Engineering an antibody Fv against a cadherin domain of human Protocadherin Fat 4

The target was a cadherin domain of human Protocadherin Fat 4: DQLSYEVTLSESEPVNSRFFKVQASDKDSGANGEIAYTIAEGNTGDAFGIFPDGQLYIKSELDRELQDRYVLMVVASDRAVEPLSATVNVTVILEDVNDNRPLF

The starting Fv had a heavy chain (HC) and a light chain (LC), each numbered sequentially: VH: EVQLVESGGGLVQPGGSLRLSCAASGFTFSDKLIHWVRQAPGKGLEWVGWILAKLGATDYADSVKGRFTISADTSKNTAYLQMNSLRAEDTAVYYCARLNQDPGYWGQGTLVTVSS VL: DIQMTQSPSSLSASVGDRVTITCRASQDLEGQLAWYQQKPGKAPKLLIYSASRLQSGVPSRFSGSGSGTDFTLTISSLQPEDFATYYCQQQLSLSRTFGQGTKVEIK

Backbone model:
């Protein structure tokens, strides 16, 4: 029922990295070029941002010890006089820094 | 510090209309979902709908879709619930609330009675 | 939409009893589940969010557990002020559906 996607990121991923693009897609809301997006919920610490075209990016440095999982609830809305909207969740899972250094 | 205050409840006849207000303070109004939730006397909580003023986006429960409209005036930090074609089963205390992952905040409720 | 079913609909208990209320969702909630307490004539009060996290100011005798579709609210030692109606609410979808409520009455 709730449309959702899952994305895994390294916690060391740099600020401003773009990592997933949301595109509204259900039978009630057309996928028009005039869709506005916002992260309505789940964005603890303002960690992520979203561009006008639906592109998610890292807005603040990530710290897996503080929070390793986010359920970002994104609202998409058209620009009609009576806007139509849809919601999608993007679950972001943080991995720790890769420590695959050779053992001696 | 977060406050939500409902007003505008009262007695109305079936088929009538009524507009409720939800005055908000203590947060950035346009950035947060404002929900309406109702509770008929002696019954459970029923989600009615939400508005996100930043986008003008709304959604509604099937039971009120087409009859109720949620709107907002960001200059007054106020959400509105316009209720049309009211029915006896719409009799309830109406709350506005923030129901998201942030701490829940509820108003005190305003009673709407739909009766002949 | 996500359907929420609480059990039981009501129960009678004495001060000091351990009380358990369950909530089942029609789909996996990814831990996005809240519990509310409501006393007559008052707005609901948030007790638990994210399935198991205690809201500030809520006594530690309240706890939440569960994952997937099955969740539990526990009151470890019921106090006189805990006689109320309790609701679960899914927080995965913005269409914030509630369970039908569980009334806890003094016996």
């Amino acid at each position: 029922d709730q449309l959702s996607y899952e994305v895994t990121l390294s916690e060391s991923e740099p600020v401003n990295s773009r990592f997933f693009k949301v595109q509204a897609s259900d039978k009630d809301s057309g996928a028009n070029g005039e869709i506005a997006y916002t992260i309505a919920e789940g964005n603890t610490g303002d960690a992520f941002g979203i561009f006008p075209d639906g592109q998610l990016y890292i807005k603040s440095e990530l710290d897996r010890e503080l929070q390793d999982r986010y359920v970002l609830m994104v609202v998409a809305s058209d620009r009609a006089v009576e806007p139509l909207s849809a919601t999608v969740n993007v679950t972001v899972i943080l991995e720790d820094v890769n420590d695959n250094r050779p053992l001696f | 510090e977060v406050q939500l205050v409902e007003s505008g409840g009262g007695l109305v006849q079936p088929g009538g209309s009524l507009r409720l207000s939800c005055a908000a303070s203590g947060f950035t109004f346009s950035d947060k979902l404002i929900h309406w939730v109702r509770q008929a006397p002696g019954k459970g909580l029923e989600w009615v709908g939400w508005i996100l003023a930043k986008l003008g986006a709304t959604d509604y429960a099937d039971s009120v879709k087409g009859r109720f409209t949620i709107s907002a005036d960001t200059s007054k930090n106020t959400a509105y619930l316009q209720m049309n074609s009211l029915r006896a089963e719409d009799t309830a205390v109406y709350y506005c609330a923030r129901l998201n992952q942030d701490p829940g905040y509820w108003g005190q409720g305003t009673l709407v009675t739909v009766s002949s | 939409d996500i359907q929420m079913t609480q059990s039981p609909s009501s129960l009678s208990a004495s001060v000091g009893d351990r009380v358990t209320i369950t909530c089942r969702a029609s789909q996996d909630l990814e831990g996005q589940l809240a519990w509310y307490q409501q006393k007559p004539g008052k707005a609901p009060k948030l007790l638990i969010y994210s399935a198991s996290r205690l809201q500030s100011g809520v006594p530690s005798r309240f706890s939440g557990s569960g994952s997937g579709t099955d969740f539990t609210l526990t009151i470890s030692s019921l106090q006189p002020e805990d006689f109320a109606t309790y609701y679960c609410q899914q927080q995965l979808s913005l269409s914030r559906t509630f369970g039908q409520g569980t009334k806890v009455e003094i016996k």

All structures were computed, and every effect on binding was a prediction drawn from the modelled interface rather than a measurement.

The first design, HC L52N, ranked lower than the starting Fv. In CDR-H2, Leu52 had rested against Thr38 and Val75 on the target's strands, whereas Asn52 only grazed target Thr38 and Ala40. A hydrogen bond from LC Glu30 to target Thr91 also disappeared. A polar amide was probably a poor substitute for leucine beside a valine, and the starting Fv remained the working design.

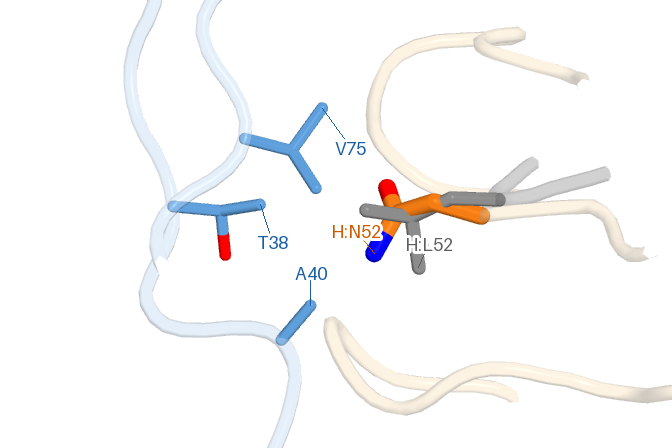
HC L52N is shown with the old side chain in gray, the new one in orange, and target Thr38, Ala40 and Val75 in blue. Dashes in these pictures mark polar contacts in a single prediction; the text goes by what most predictions agree on, which may be fewer bonds.

Combining HC A53P with HC Q101G gave a design that underperformed in silico. Neither alanine nor proline at CDR-H2 position 53 made a lasting contact. In CDR-H3, glycine gave up the light touch of Gln101 on target Glu41, Gly42, Val71 and Met73, and elsewhere HC Leu55 left target Val75. Both proline and glycine can alter loop shape, so either might have been responsible.

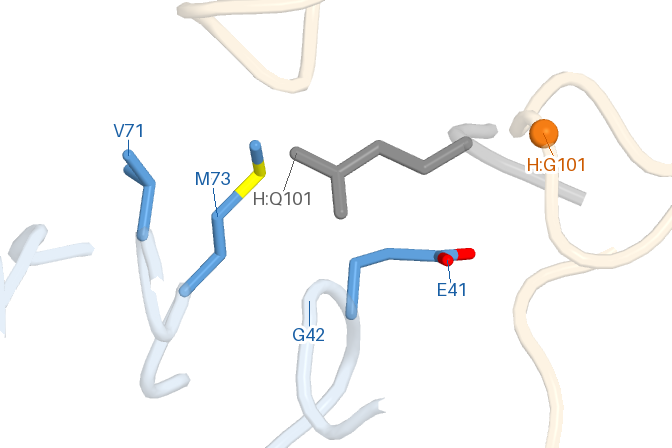
HC Q101G is shown with target Glu41, Gly42, Val71 and Met73.

HC L52I ranked lower than the working design. Isoleucine kept the packing against target Thr38 and Val75, but the Fv shifted. HC Asp31 and Leu33 gained hydrogen bonds, and LC Arg53 formed a salt bridge with target Asp68. In exchange, HC Trp50 left target Val75, and the LC lost hydrogen bonds to target Asn89 and Thr91. Branching nearer the backbone may have unsettled the fit.

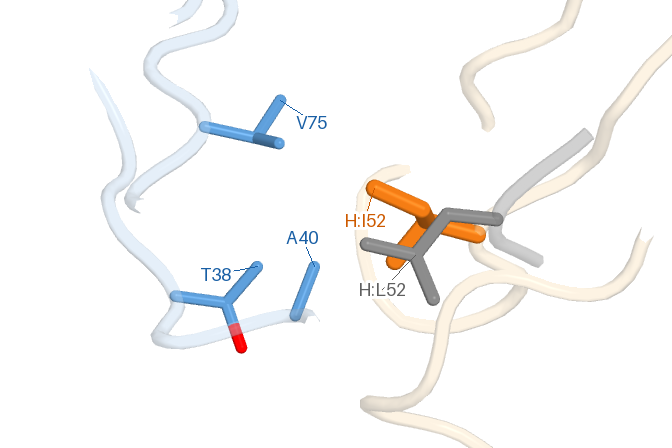
HC L52I appears beside target Thr38, Ala40 and Val75.

With LC S93H, the ranking hardly moved. Ser93 in CDR-L3 had hydrogen-bonded to target Gln2, and histidine lay against that residue instead, while HC Gln101 gained a hydrogen bond to target Thr44. The exchange appeared roughly even, and serine was kept.

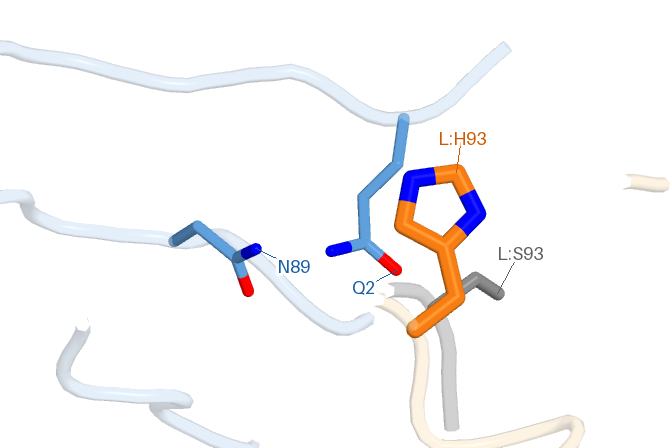
LC S93H is drawn with target Gln2 and Asn89.

The design carrying HC L55I and LC Q32G underperformed in silico. HC Leu55 had covered target Ala36, Thr38, Val75 and Ser77, and isoleucine no longer reached the serine. In CDR-L1, glycine removed the side chain that had leaned on target Val71. HC Asn100 also parted from target Glu41, and LC Glu30 lost its bond to target Thr91. Lost packing at either substituted site could have explained the decline.

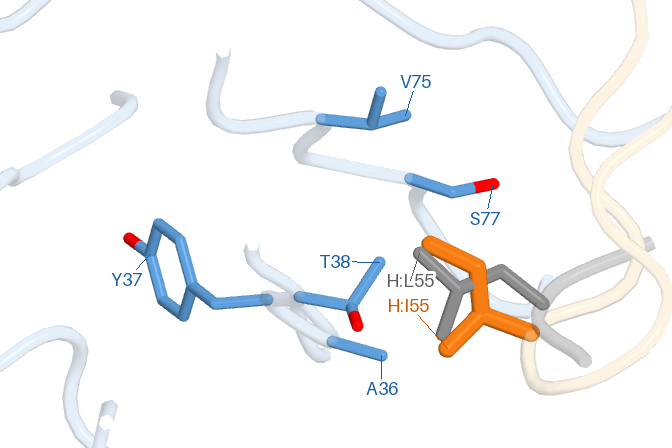
HC L55I is shown with target Ala36, Tyr37, Thr38, Val75 and Ser77.

HC A57Y ranked far lower. Ala57 in CDR-H2 had sat just within reach of target Val75, Ser77 and Ser85. With tyrosine, the Fv could not be placed reliably, so no new contacts could be read. A space suited to a methyl group may have been too small for an aromatic ring.

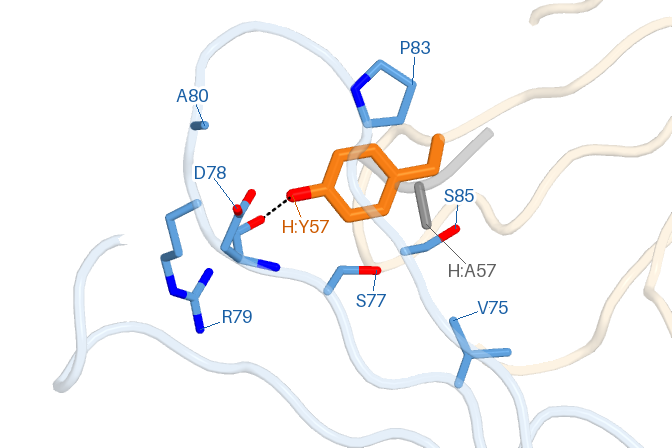
HC A57Y is drawn with target residues including Val75, Ser77, Pro83 and Ser85.

Together, HC L52F and LC R96Q underperformed by a wide margin in silico. The substitutions replaced the leucine lying against target Thr38 and Val75 and an arginine that brushed target Glu41 and Met73. No dependable model of the complex emerged. Extra bulk in CDR-H2 and the loss of positive charge near a glutamate were both plausible causes.

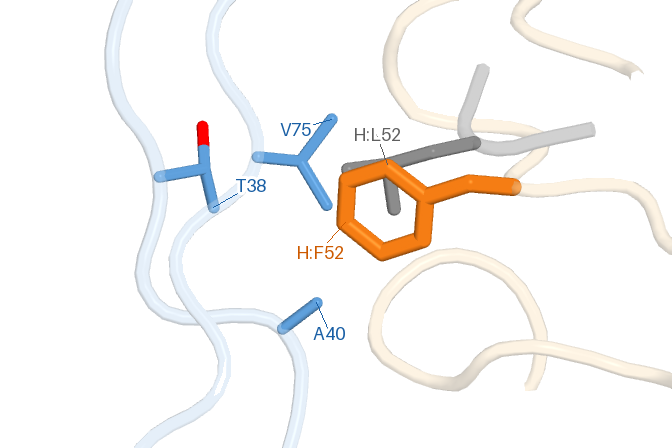
HC L52F appears with target Thr38, Ala40 and Val75.

LC L92W ranked higher and became the working design. Leu92 in CDR-L3 had contributed a backbone hydrogen bond to target Asn89. Tryptophan preserved that bond and spread across target Gln2, Ser4, Val71 and Asn89. Its broad, flat ring probably suited this stretch of strand surface, enough to outweigh a new close approach between the negative charges of LC Glu30 and target Glu6.

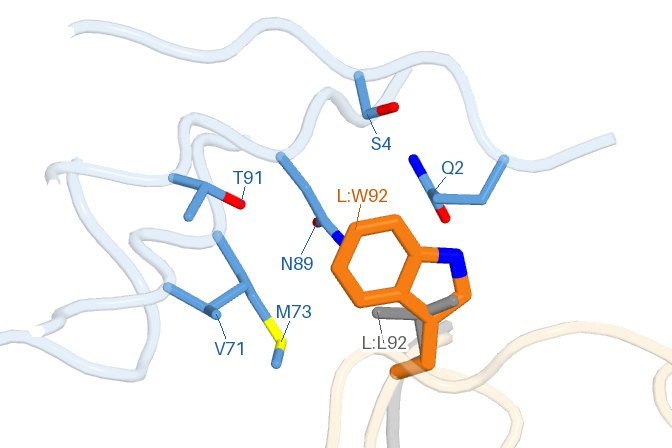
LC L92W is shown with target Gln2, Ser4, Val71, Met73, Asn89 and Thr91.

Adding LC E30Q and LC Q32L gave a design that outperformed the working design in silico, and both were carried forward. Gln30 removed the like-charge pairing with target Glu6 and hydrogen-bonded to target Arg69 as well as Thr91. Leu32 met target Val71 as glutamine had, but with a wholly nonpolar side chain. LC Ser93 gained a bond to target Gln2, while HC Leu33 and Leu55 drew away from target Glu41 and Ala36, respectively. Charge relief, a better hydrophobic match, or both may have helped.

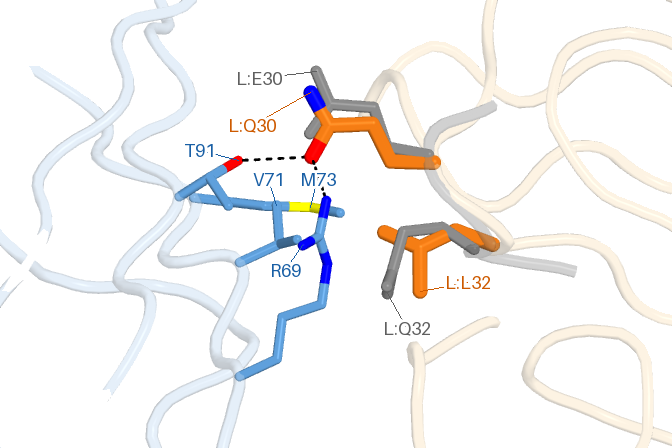
LC E30Q and Q32L are drawn with target Arg69, Val71, Met73 and Thr91.

The pairing of HC W50S and HC A57N ranked far lower. Trp50 had covered target Val75 and Thr87, and serine reached neither. Asn57 formed hydrogen bonds to target Ser77 and Ser85, but the Fv moved. HC Leu33 and His35 engaged target Glu41 as HC Asn100 left it, and LC Gln30 lost both its bonds. The new contacts apparently did not compensate, although the two substitutions could not be judged separately.

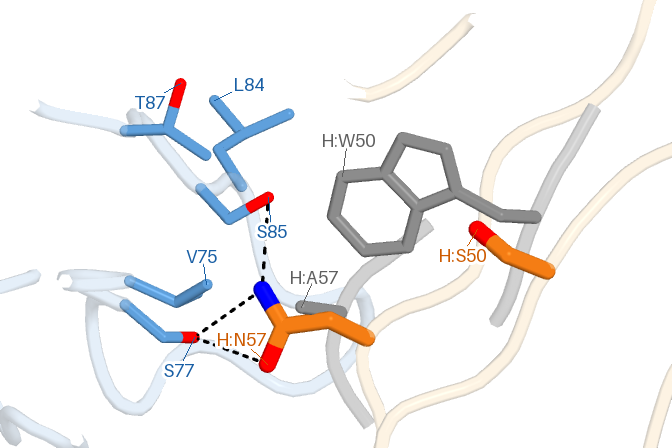
HC A57N and W50S appear with target Val75, Ser77, Leu84, Ser85 and Thr87.

LC Q91N ranked level with the working design and was not retained. Both amides only skimmed target Met73, which suggested that little depended on their length. A new backbone hydrogen bond between LC Asp1 and target Asp1 brought no evident benefit.

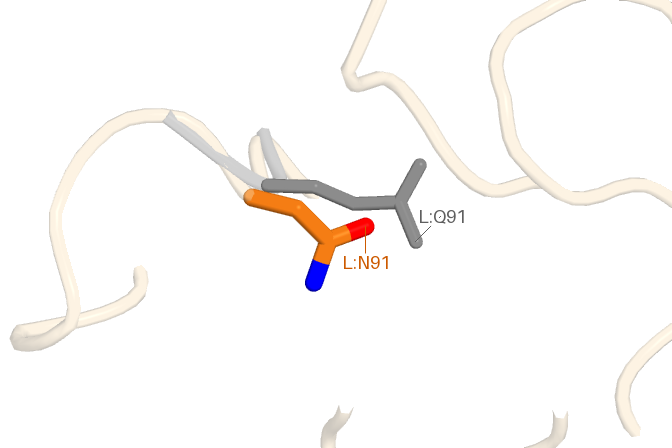
LC Q91N is shown alone, with no target residue near enough to draw.

The design with HC N100D and HC P103A ranked higher, and both CDR-H3 substitutions joined the working design. Asn100 had rested against target Glu41, and aspartate now placed a negative charge near that glutamate, which would ordinarily be unfavorable. HC position 103 made no lasting contact before or after. The contacts did not explain the gain, and neither substitution could be credited alone.

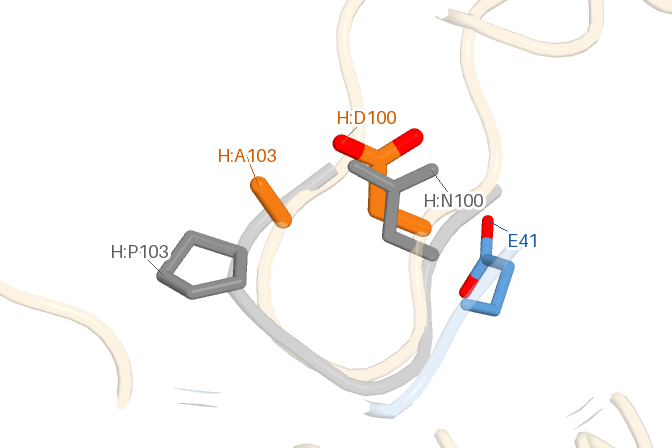
HC N100D and P103A are shown with target Glu41.

LC Q30T underperformed the working design in silico. Gln30 had hydrogen-bonded to target Arg69 and Thr91, whereas threonine made only a backbone bond to Arg69. LC Trp92 lost its packing against target Val71 and Asn89, and HC Trp50 left target Val75, although the LC gained contacts with target Gln2 and Thr87. Threonine was probably too short to bridge the two partners.

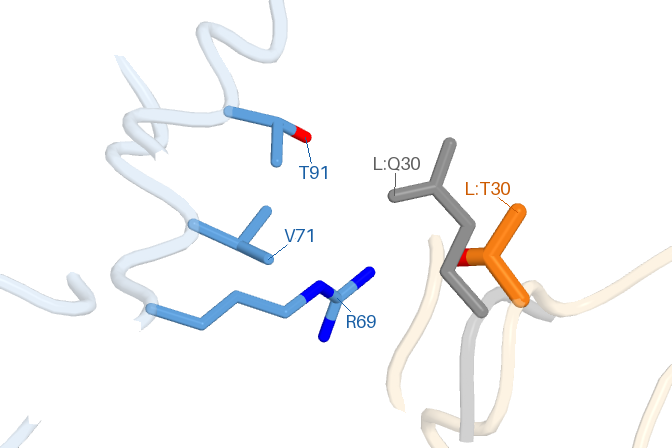
LC Q30T is drawn beside target Arg69, Val71 and Thr91.

When HC L33W was combined with HC L52F, the design ranked far lower. Leu33 in CDR-H1 had scarcely reached target Ala40, and tryptophan now covered Ala40, Met73 and Val75. However, Phe52 lost leucine's contact with Val75, HC Trp50 also left it, and HC Gln101 traded packing against target Met73 for Glu41. The two added rings may have crowded out existing contacts.

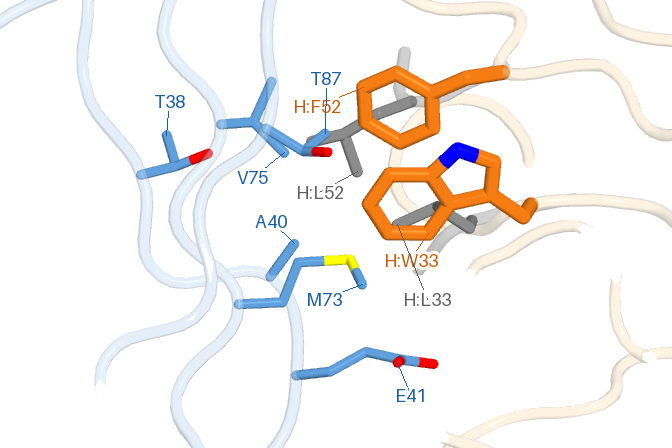
HC L33W and L52F appear with target Thr38, Ala40, Glu41, Met73, Val75 and Thr87.

LC Q27F with LC R96N underperformed heavily in silico. Position 27 stayed peripheral, with glutamine grazing target Asp1 and Gln2 and phenylalanine only Asp1. LC Arg96 formed a salt bridge with target Glu41 in the working design, and asparagine offered no contact in its place. That loss seemed the likelier cause, though it was not tested alone, and a new backbone bond between LC Gln30 and target Arg69 did not offset it.

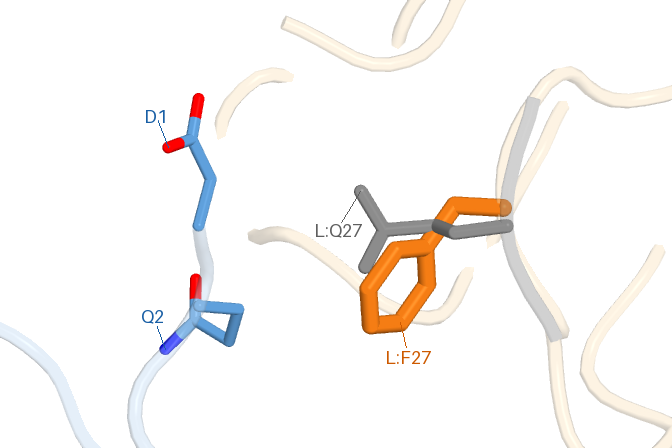
LC Q27F is shown with target Asp1 and Gln2.

LC S93M left the ranking essentially unchanged, and serine again stayed. Like histidine, methionine replaced the hydrogen bond to target Gln2 with packing. Contacts from HC Trp50, HC Gln101 and LC Gln30 to target Val75, Met73 and Thr91, respectively, were lost, and it was unclear why this carried no apparent cost.

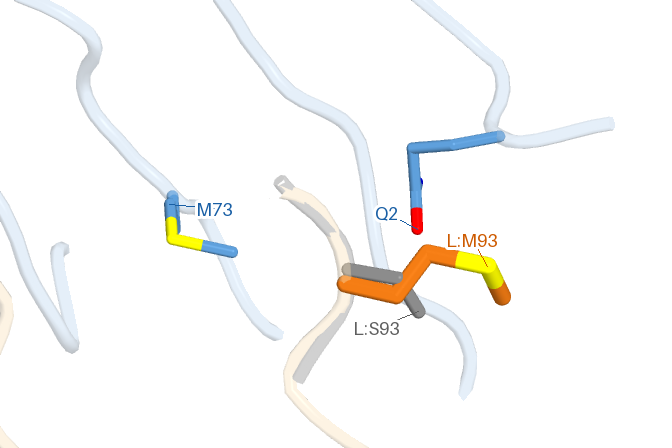
LC S93M appears beside target Gln2 and Met73.

HC L33V performed on a par with the working design in silico and was not adopted. Both side chains made only glancing contact with target Ala40, so shortening this one probably sacrificed little, although HC Gln101 slipped off target Met73.

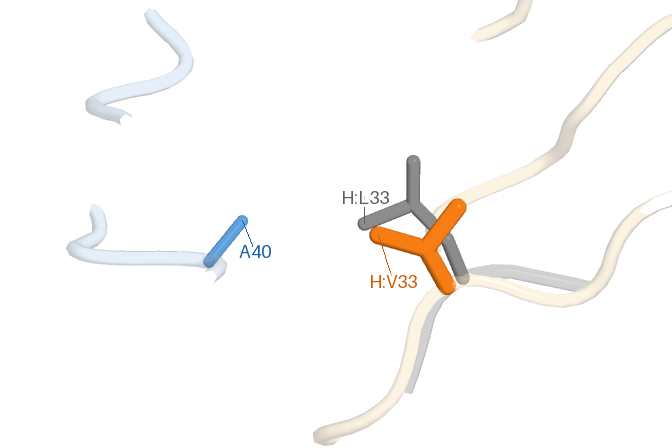
HC L33V is drawn with target Ala40.

The best design overall combined HC N100D and P103A with LC E30Q, Q32L and L92W. It ranked far higher than the starting Fv, and its interface was predicted with confidence.

Its sequence was: VH: EVQLVESGGGLVQPGGSLRLSCAASGFTFSDKLIHWVRQAPGKGLEWVGWILAKLGATDYADSVKGRFTISADTSKNTAYLQMNSLRAEDTAVYYCARLDQDAGYWGQGTLVTVSS VL: DIQMTQSPSSLSASVGDRVTITCRASQDLQGLLAWYQQKPGKAPKLLIYSASRLQSGVPSRFSGSGSGTDFTLTISSLQPEDFATYYCQQQWSLSRTFGQGTKVEIK

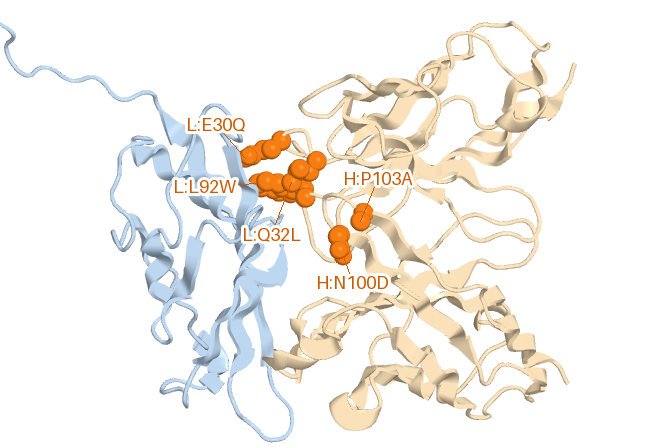
The final complex is shown with the target in pale blue, the Fv in pale orange and the substituted side chains as orange spheres.

The predictions favored a binder that covered the target's exposed Val71, Met73 and Val75 with well-fitted nonpolar side chains. On the HC, this meant Trp50, Leu52 and Leu55 around Val75. On the LC, it meant Leu32 and a broad aromatic ring at position 92 over Val71, with Leu94 against Met73. LC L92W was the only substitution shown to raise the ranking by itself.

Around that patch, the favored design used polar partners. A long, neutral amide at LC position 30 reached target Arg69 and Thr91, while LC Arg96 and HC Gln101 engaged target Glu41. HC Asp100 and Ala103 were favored as a pair, for reasons that remained unclear. LC positions 91 and 93 tolerated the replacements tried, and HC position 33 accepted valine.

The predictions argued against replacing HC Leu52, even with isoleucine, placing a bulky ring at HC position 57, or shortening LC Gln30 to threonine. Designs that removed HC Trp50, HC Gln101, LC Arg96 or the side chain at LC position 32 also ranked lower, though each carried a second substitution. New contacts were generally not favored when they came at the expense of the established packing around target Val75.